The target is a bacterial pyrimidine/purine nucleoside phosphorylase, an enzyme that cleaves nucleosides into a free base and a sugar phosphate. The site considered here combines β-strands with neighbouring loops, and the binder is an antibody Fv.

Target sequence: MNAPSAVSSDEKEGNRSMSQFENVTAVKKANIYFDGKVTSRTVIFADGTKKTLGIMLPGEYEFGTDTKEIMEIQAGELKVLLPGASEWLEINGTGEFTVPAGAKFKLDVRTVTDYCCSYISE

Starting Fv: VH: QVQLVQSGAEVKKPGASVKVSCKGSGYKFKYRFIHWVRQAPGQRLEWIGEIYPRLAEAKYNQKFKGRVTLTVDISASTAYMELSSLRSEDTAVYYCARLVTKDFFYFDIWGQGTLVTVSS VL: DVVMTQSPLSLPVTPGEPASISCRSSQSLLYSNGSHSLNWYLQKPGQSPQLLIYGAHNRASGVPDRFSGSGSGTDFTLKISRVEAEDVGVYYCMQSDLSSLTFGQGTKVEIK

Computed backbone of the complex, before any changes:
């Protein structure tokens, strides 16, 4: 996740999409951020849409978005400060949040975190 | 085709206020931060603050503590910077710039600059 | 706040020769929005700043390949492999920390 971001959950992928993606192109070159503390792998679907699958190590991060993004947390303990929010959102185990296009958000990651980021064109 | 076009030069007396406009075109104005940066004669570039138009959320360099207000008019695709209680050291060229937030944070497009002269 | 220090502050050059500009930050830039939140801008005489390099080493669109950026942590360098007359102006490094942005003093490059 180059500028890790929230991912939309509006797609019709439900709980089945949380286990695996089939028939996708995996980009061989990894995305590496913060000296390796945040990494991801881009996957490209047949319709040209993209997601990233990644790992965040414990640490404090601020990220930006280009397009609207939905962050799906598969496993982790963290808190998120979303654009315009005065309070942090706690995520304990699994969770999801959305970040608008061209915005910034902060993460305080407490444990090794497994995530999927979806990139939504509007 | 992406442009930021600023209002014209201003001459002000100490103690007055100035409001500089920055009109964006060729992109979705609502979804990109506008930053303000100034350059006094012979000095380095100095960051004033930022505003995210969708939320009208602004943040400021502490140096300008209560003297600067950043606003937007989304329907006009225009950002504004108002600086009050002007002093002679506020004489500078004031720039707006669009922040890219994909992958890295940097300014890809700058306005042409607005000279503000503060003299008694 | 992060202090950005450039050297030299004035750099007279002969066309066709290389030029090198140093930028040092008072704090590591490794953990702010990616690997390196260090950018280089050129302000030509009478013009607004224009982006040359972002993320320490990525050339912006339309920037000639004679420009390159390198460095890590606190020490960064902009190189011009062969200076041309159009390269005159003031070069600035900038750090884009999430809470603030600061620029170096500038390096004035001029033809001698």
């Amino acid at each position: 996740m180059n500028a890790p971001s929230a991912v939309s959950s509006d797609e019709k992928e439900g709980n089945r999409s949380m286990s695996q993606f089939e028939n996708v192109t995996a980009v061989k070159k990894a995305n590496i951020y913060f000296d390796g503390k945040v990494t991801s792998r881009t996957v490209i679907f047949a319709d040209g849409t993209k997601k990233t699958l990644g790992i965040m190590l414990p640490g404090e991060y601020e990220f930006g978005t280009d397009t609207k993004e939905i962050m799906e947390i598969q496993a982790g303990e963290l808190k998120v400060l979303l654009p315009g929010a005065s309070e942090w959102l706690e995520i304990n185990g699994t969770g999801e949040f959305t970040v608008p296009a061209g915005a910034k958000f902060k993460l305080d990651v407490r444990t090794v975190t497994d995530y999927c980021c979806s990139y939504i064109s509007e | 085709q992406v442009q930021l076009v600023q209002s014209g030069a201003e001459v002000k007396k100490p103690g007055a206020s100035v409001k500089v406009s920055c009109k964006g075109s060729g992109y979705k104005f609502k979804y990109r931060f506008i930053h303000w940066v100034r350059q006094a004669p012979g000095q380095r570039l100095e960051w004033i603050g930022e505003i995210y138009p969708r939320l009208a959320e602004a943040k400021y360099n502490q140096k300008f503590k209560g003297r600067v207000t950043l606003t937007v008019d989304i329907s006009a695709s225009t950002a504004y910077m108002e600086l009050s209680s002007l002093r002679s050291e506020d004489t500078a060229v004031y720039y707006c710039a669009r922040l890219v937030t994909k992958d890295f944070f940097y300014f890809d497009i700058w306005g042409q600059g607005t000279l503000v002269t503060v003299s008694s | 706040d992060v202090v950005m220090t450039q050297s030299p502050l004035s750099l007279p050059v002969t066309p066709g020769e290389p030029a090198s500009i140093s930028c040092r930050s008072s704090q590591s830039l490794l953990y702010s929005n990616g690997s390196h939140s260090l950018n280089w801008y050129l302000q030509k005489p009478g013009q607004s700043p224009q982006l040359l390099i972002y993320g320490a080493h990525n050339r912006a669109s339309g920037v000639p390949d004679r420009f390159s950026g390198s460095g890590s942590g606190t020490d960064f360098t902009l190189k011009i492999s062969r200076v041309e007359a159009e390269d005159v102006g003031v070069y600035y490094c900038m750090q884009s920390d999430l809470s603030s942005l600061t620029f170096g003093q500038g390096t004035k490059v001029e033809i001698k």

HC and LC denote the antibody's heavy and light chains, each numbered sequentially. Every variant is built on the template, the best design up to that point, and compared with it. All structures and effects on binding are computed, not measured.

## LC G34→P

LC G34, in CDR-L1, only grazes target F34. With proline in its place, predicted binding improves, and the variant becomes the template. Proline brushes target Y33 and F34, adding little contact, so the benefit may come from stiffening the loop.

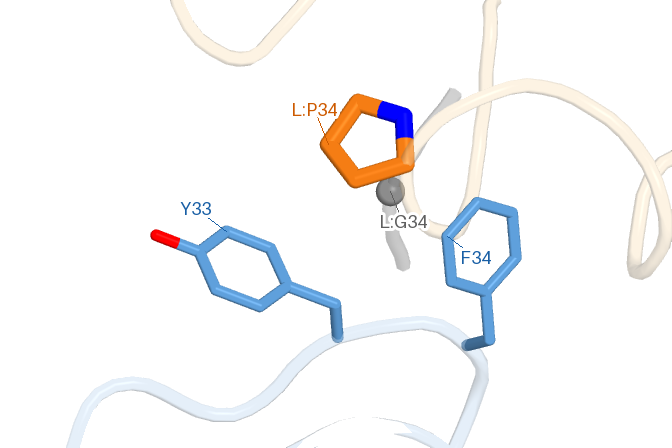
LC G34→P beside target Y33 and F34, with the old residue gray, the new one orange and target residues blue. In every panel, a dashed line is a polar contact in that particular model; the text follows the consensus of the predictions, so the two can differ.

## HC T101→N and F105→E

In CDR-H3, HC T101 hydrogen-bonds to the backbone of target T65 through both its main chain and its hydroxyl, while HC F105 lies across target E62, F63, G64 and K104. The predicted binding outlook for this pair of mutations is strongly negative. No reliable pose emerges. A carboxylate near target E62 could be unfavorable, but the two effects cannot be separated here.

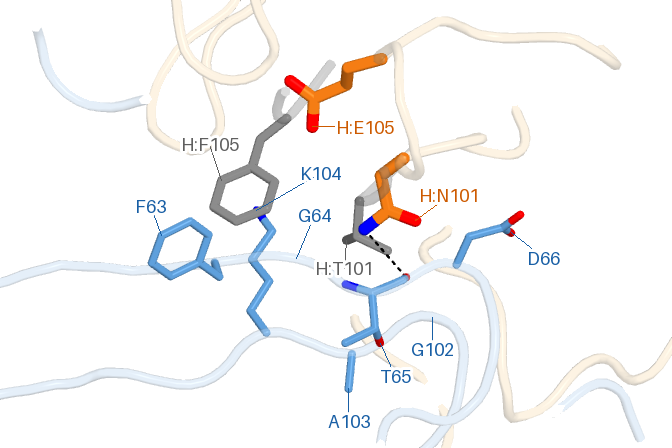
HC T101→N and F105→E with target F63 to D66 and G102 to K104.

## HC E57→D

HC E57, in CDR-H2, hydrogen-bonds to the backbone of target G84. Modelling places the aspartate variant above the template, and it is carried forward. Aspartate keeps the bond and also rests against target G84, suggesting that a shorter side chain fits this loop more snugly.

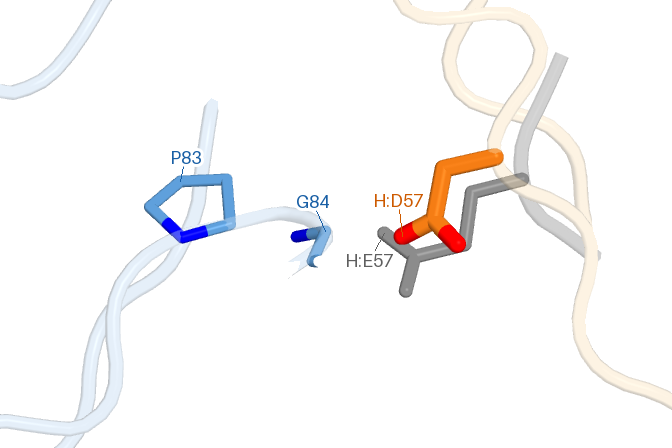
HC E57→D beside target P83 and G84.

## HC D57→R

Arginine replaces the aspartate that bonds to and rests on target G84. This mutation is predicted to reduce affinity, so the template stands. Arginine makes both of the same contacts, which leaves the loss unexplained, although its length or positive charge may contribute.

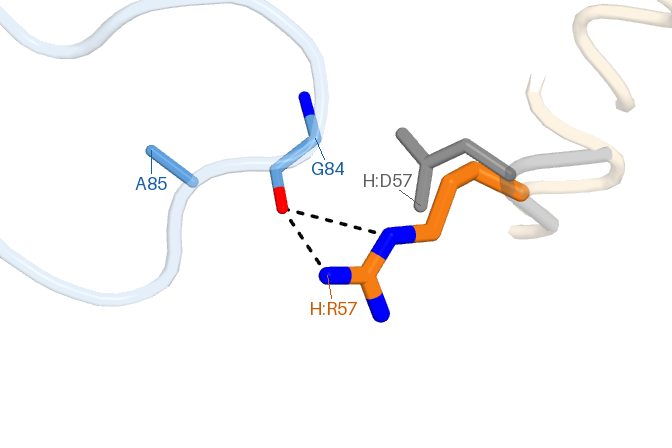
HC D57→R beside target G84 and A85.

## HC Y52→W and F105→L

HC Y52, in CDR-H2, touches target P100, G102 and A103 and bonds to the backbone of A101. HC F105 covers target E62, G64 and K104. One would expect the double variant to bind far more weakly, and it is set aside.

Tryptophan reaches target P83 but loses the A101 bond, while leucine only skims target E62 and K104. HC Y31 also loses contact with target A101, and HC R32 its bond to the target D66 backbone. The missing hydroxyl, the missing phenyl ring or both could be responsible.

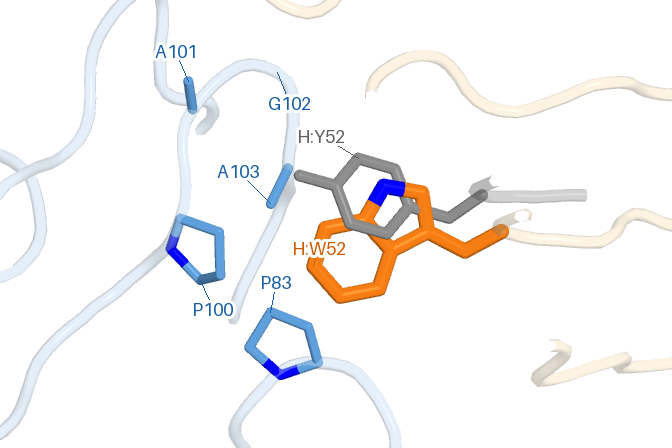
HC Y52→W with target P83 and P100 to A103.

## HC F33→G and T101→R

HC F33, in CDR-H1, leans on target A103 and K104, and HC T101 bonds to the backbone at target T65 and G102. If both mutations are introduced, the predicted verdict is severe impairment, and neither is kept. The complex cannot be modelled with confidence. Plausibly, glycine leaves a hollow while arginine crowds a closely fitted spot.

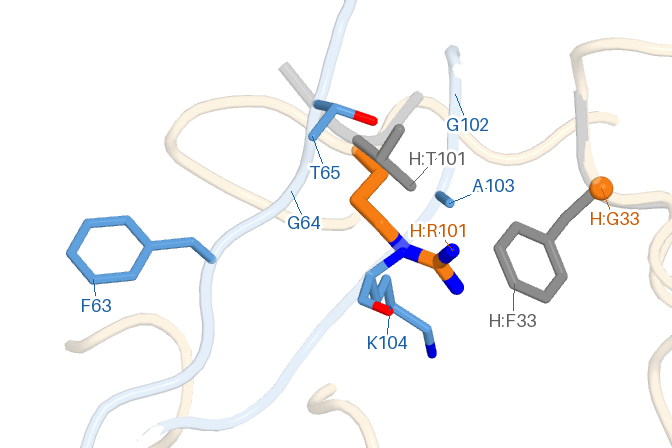
HC T101→R and F33→G, overlaid on the earlier design's pose, with target F63 to T65 and G102 to K104.

## HC D57→L and D103→P

HC D57 bonds to target G84, whereas HC D103, in CDR-H3, hardly reaches target Y33. The computed outlook is about neutral, and the template stays.

Leucine trades the hydrogen bond for packing against target P83 and G84. HC K102 gains contacts with target G64 and T65 and a salt bridge to E69, while HC T101 loses its main-chain bond to target T65. Gains and losses may cancel, and a negative charge at HC 57 appears dispensable in this combination.

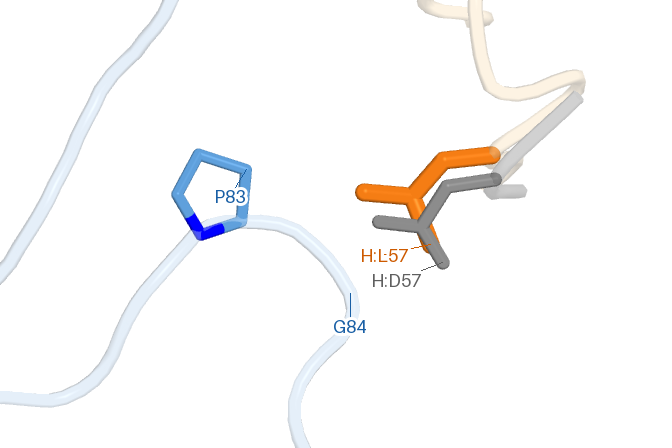
HC D57→L beside target P83 and G84.

## HC T101→N

Here HC T101, with its bonds to the backbone of target T65 and G102, changes alone. The calculation places the variant far below the template, so threonine remains. Asparagine bonds to the backbone of target G102 and A103 but releases T65, and HC K28 loses its bond to target E122. Threonine's short, branched side chain probably positions a hydroxyl for target T65 in a way the longer amide cannot copy.

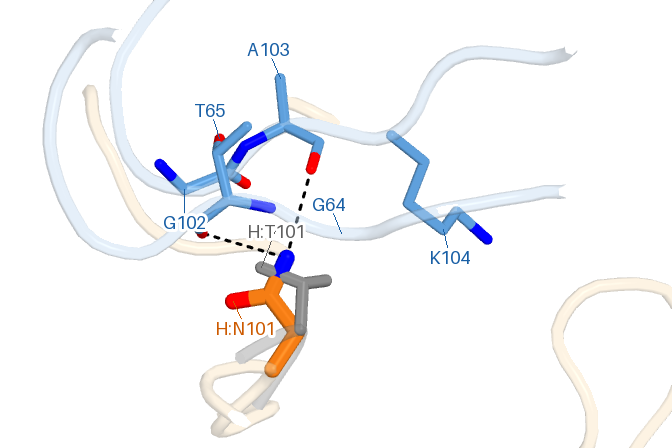
HC T101→N with target G64, T65 and G102 to K104.

## HC F33→Y and R54→E

HC F33 sits against target A103 and K104, and HC R54, in CDR-H2, against target P100. Together the mutations are predicted to enhance affinity, and both enter the template.

Tyrosine retains the ring's contacts, adds target G102 and hydrogen-bonds to the K104 backbone. Glutamate scarcely meets target P100. Elsewhere, HC L99 gains contact with target K104, and HC F105 with target F63. The new hydroxyl is an attractive explanation, although neither mutation is tested alone.

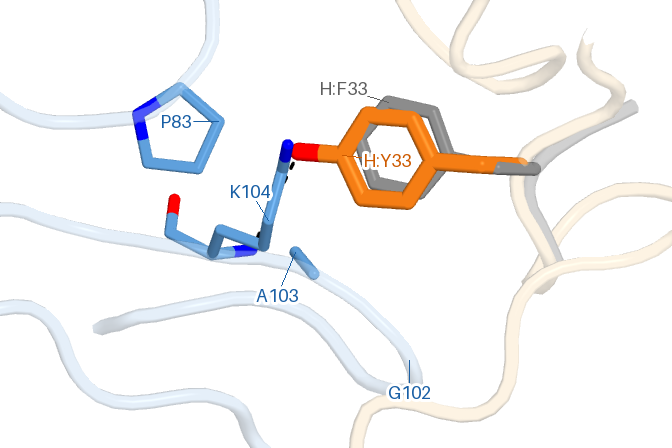
HC F33→Y with target P83 and G102 to K104.

## LC S35→Y

LC S35, in CDR-L1, makes glancing contact with target F34. The tyrosine variant is expected to bind about as tightly as the template, and is not adopted. Its ring finds no lasting partner. The main-chain bond from HC T101 to target T65 and the contact of HC F105 with target F63 drop out at no evident cost.

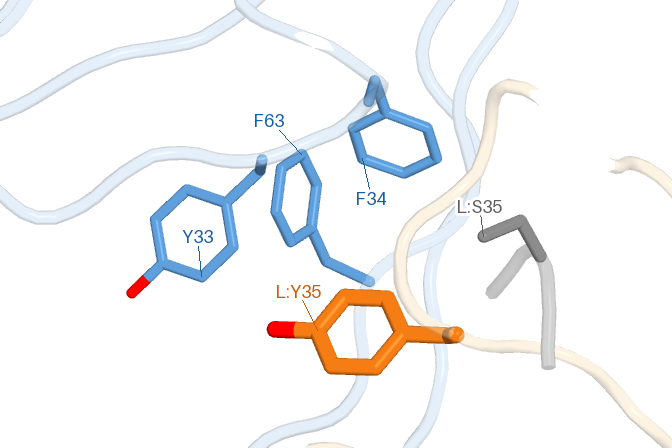
LC S35→Y with target Y33, F34 and F63, the old binder overlaid on the new pose.

## HC T101→Q and LC P34→G

HC T101 bonds to target T65 and touches K104, while LC P34 now rests on target F34. With these mutations, predicted binding falls sharply, and the template is retained. No dependable pose is found. The LC reversion undoes an earlier gain, and glutamine probably shares asparagine's difficulty in replacing threonine.

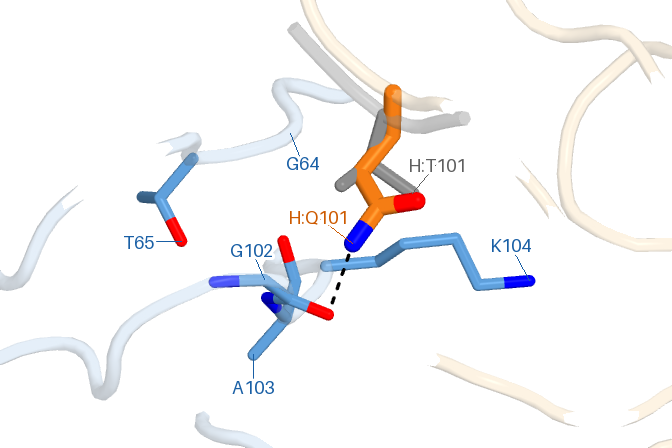
HC T101→Q with target G64, T65 and G102 to K104.

## HC D103→G and LC H36→R

Neither HC D103 nor LC H36, in CDR-L1, holds a steady contact with the target. The modelled outlook is roughly neutral, and the pair is not kept. The new residues also stay unengaged. HC K102 gains a salt bridge to target D66, LC S32 a hydrogen bond to target D35, and LC S35 a contact with target E62, yet these bring no clear advantage.

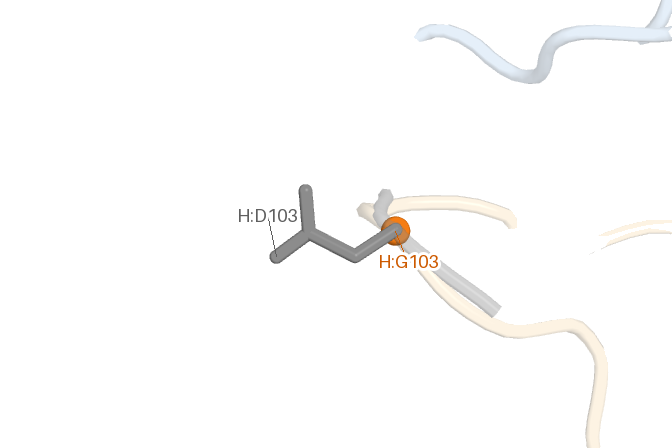
HC D103→G, with no target residue near enough to draw.

## LC P34→A and H57→S

LC P34 lies against target F34, while LC H57, in CDR-L2, has no regular target partner. Prediction puts this variant about level with the template, which stays. Neither new residue keeps a target contact. Proline's earlier benefit may therefore owe more to replacing a flexible glycine than to touching target F34.

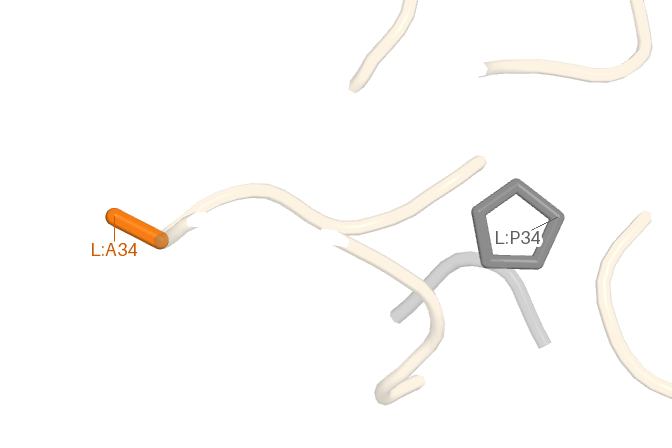
LC P34→A, with the old binder overlaid on the new pose and no target residue near enough to draw.

## HC Y52→K and LC S32→I

HC Y52 touches target P100 and A103 and bonds to the A101 backbone. LC S32, in CDR-L1, just brushes target F34. The pair is predicted to reduce affinity greatly and is dropped.

Lysine keeps the bond and contacts target G102 and A103, but leaves P100. Isoleucine makes no steady contact, and HC Y33 loses its bond to target K104. Given the marginal role of LC S32, loss of the aromatic ring seems the likelier cause.

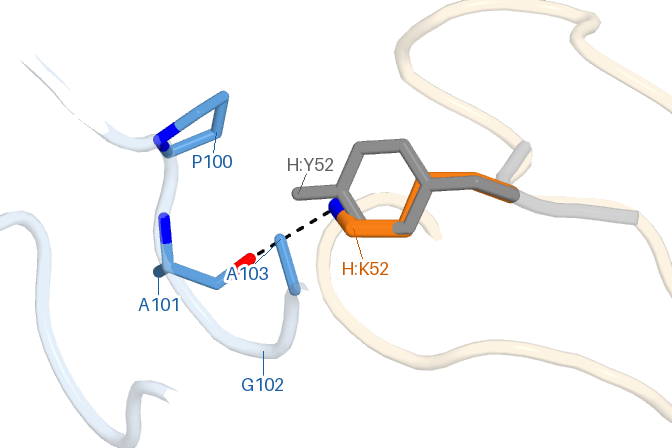
HC Y52→K with target P100 to A103.

## HC T101→A and F105→M

HC T101 bonds to target T65, and HC F105 spans target E62 to G64 and K104. One would expect this variant to bind much more weakly, so the template is unchanged.

Alanine only grazes target G64, T65 and A103, and methionine holds only K104. HC R32 loses its bond to the target D66 backbone, and HC L99 its contact with target K104. Hydrophobicity alone apparently cannot replace the combination of a hydroxyl and a flat ring.

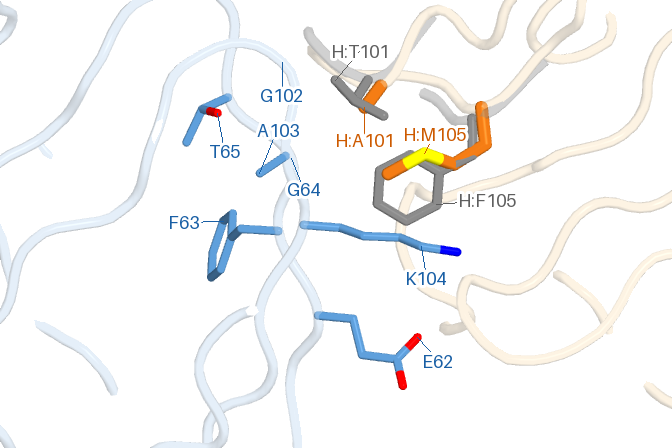
HC T101→A and F105→M with target E62 to T65 and G102 to K104.

## The resulting interface

The best design overall carries LC G34→P with HC E57→D, F33→Y and R54→E, and its predicted binding is far better than that of the start.

Final Fv: VH: QVQLVQSGAEVKKPGASVKVSCKGSGYKFKYRYIHWVRQAPGQRLEWIGEIYPELADAKYNQKFKGRVTLTVDISASTAYMELSSLRSEDTAVYYCARLVTKDFFYFDIWGQGTLVTVSS VL: DVVMTQSPLSLPVTPGEPASISCRSSQSLLYSNPSHSLNWYLQKPGQSPQLLIYGAHNRASGVPDRFSGSGSGTDFTLKISRVEAEDVGVYYCMQSDLSSLTFGQGTKVEIK

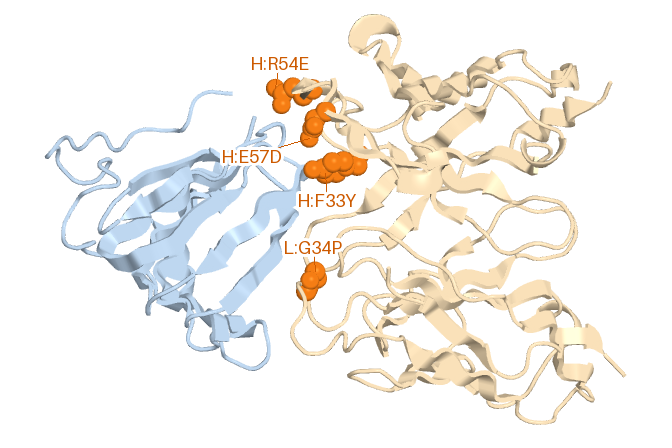
The whole final complex, with the target pale blue, the binder pale orange and side chains that differ from the start as orange spheres.

The predictions favor a binder that hydrogen-bonds to this target's exposed backbone and lays aromatic rings over its small residues. The HC carries most of the interface. Threonine is preferred at HC 101, facing target T65, and has the clearest evidence. Paired mutations support tyrosine at HC 33 and 52, along target P100 to K104, and phenylalanine at HC 105, over target E62 to G64. Salt bridges from HC R32 to target D66 and HC E50 to target K104 accompany this core, though neither position is varied.

At the rim, the models favor aspartate, or possibly leucine, over the longer glutamate and arginine at HC 57, and proline or perhaps alanine over glycine at LC 34. HC 103 and LC 35, 36 and 57 appear tolerant. The changes to avoid are replacing HC T101, even with another polar residue, and giving up the aromatic side chains around it.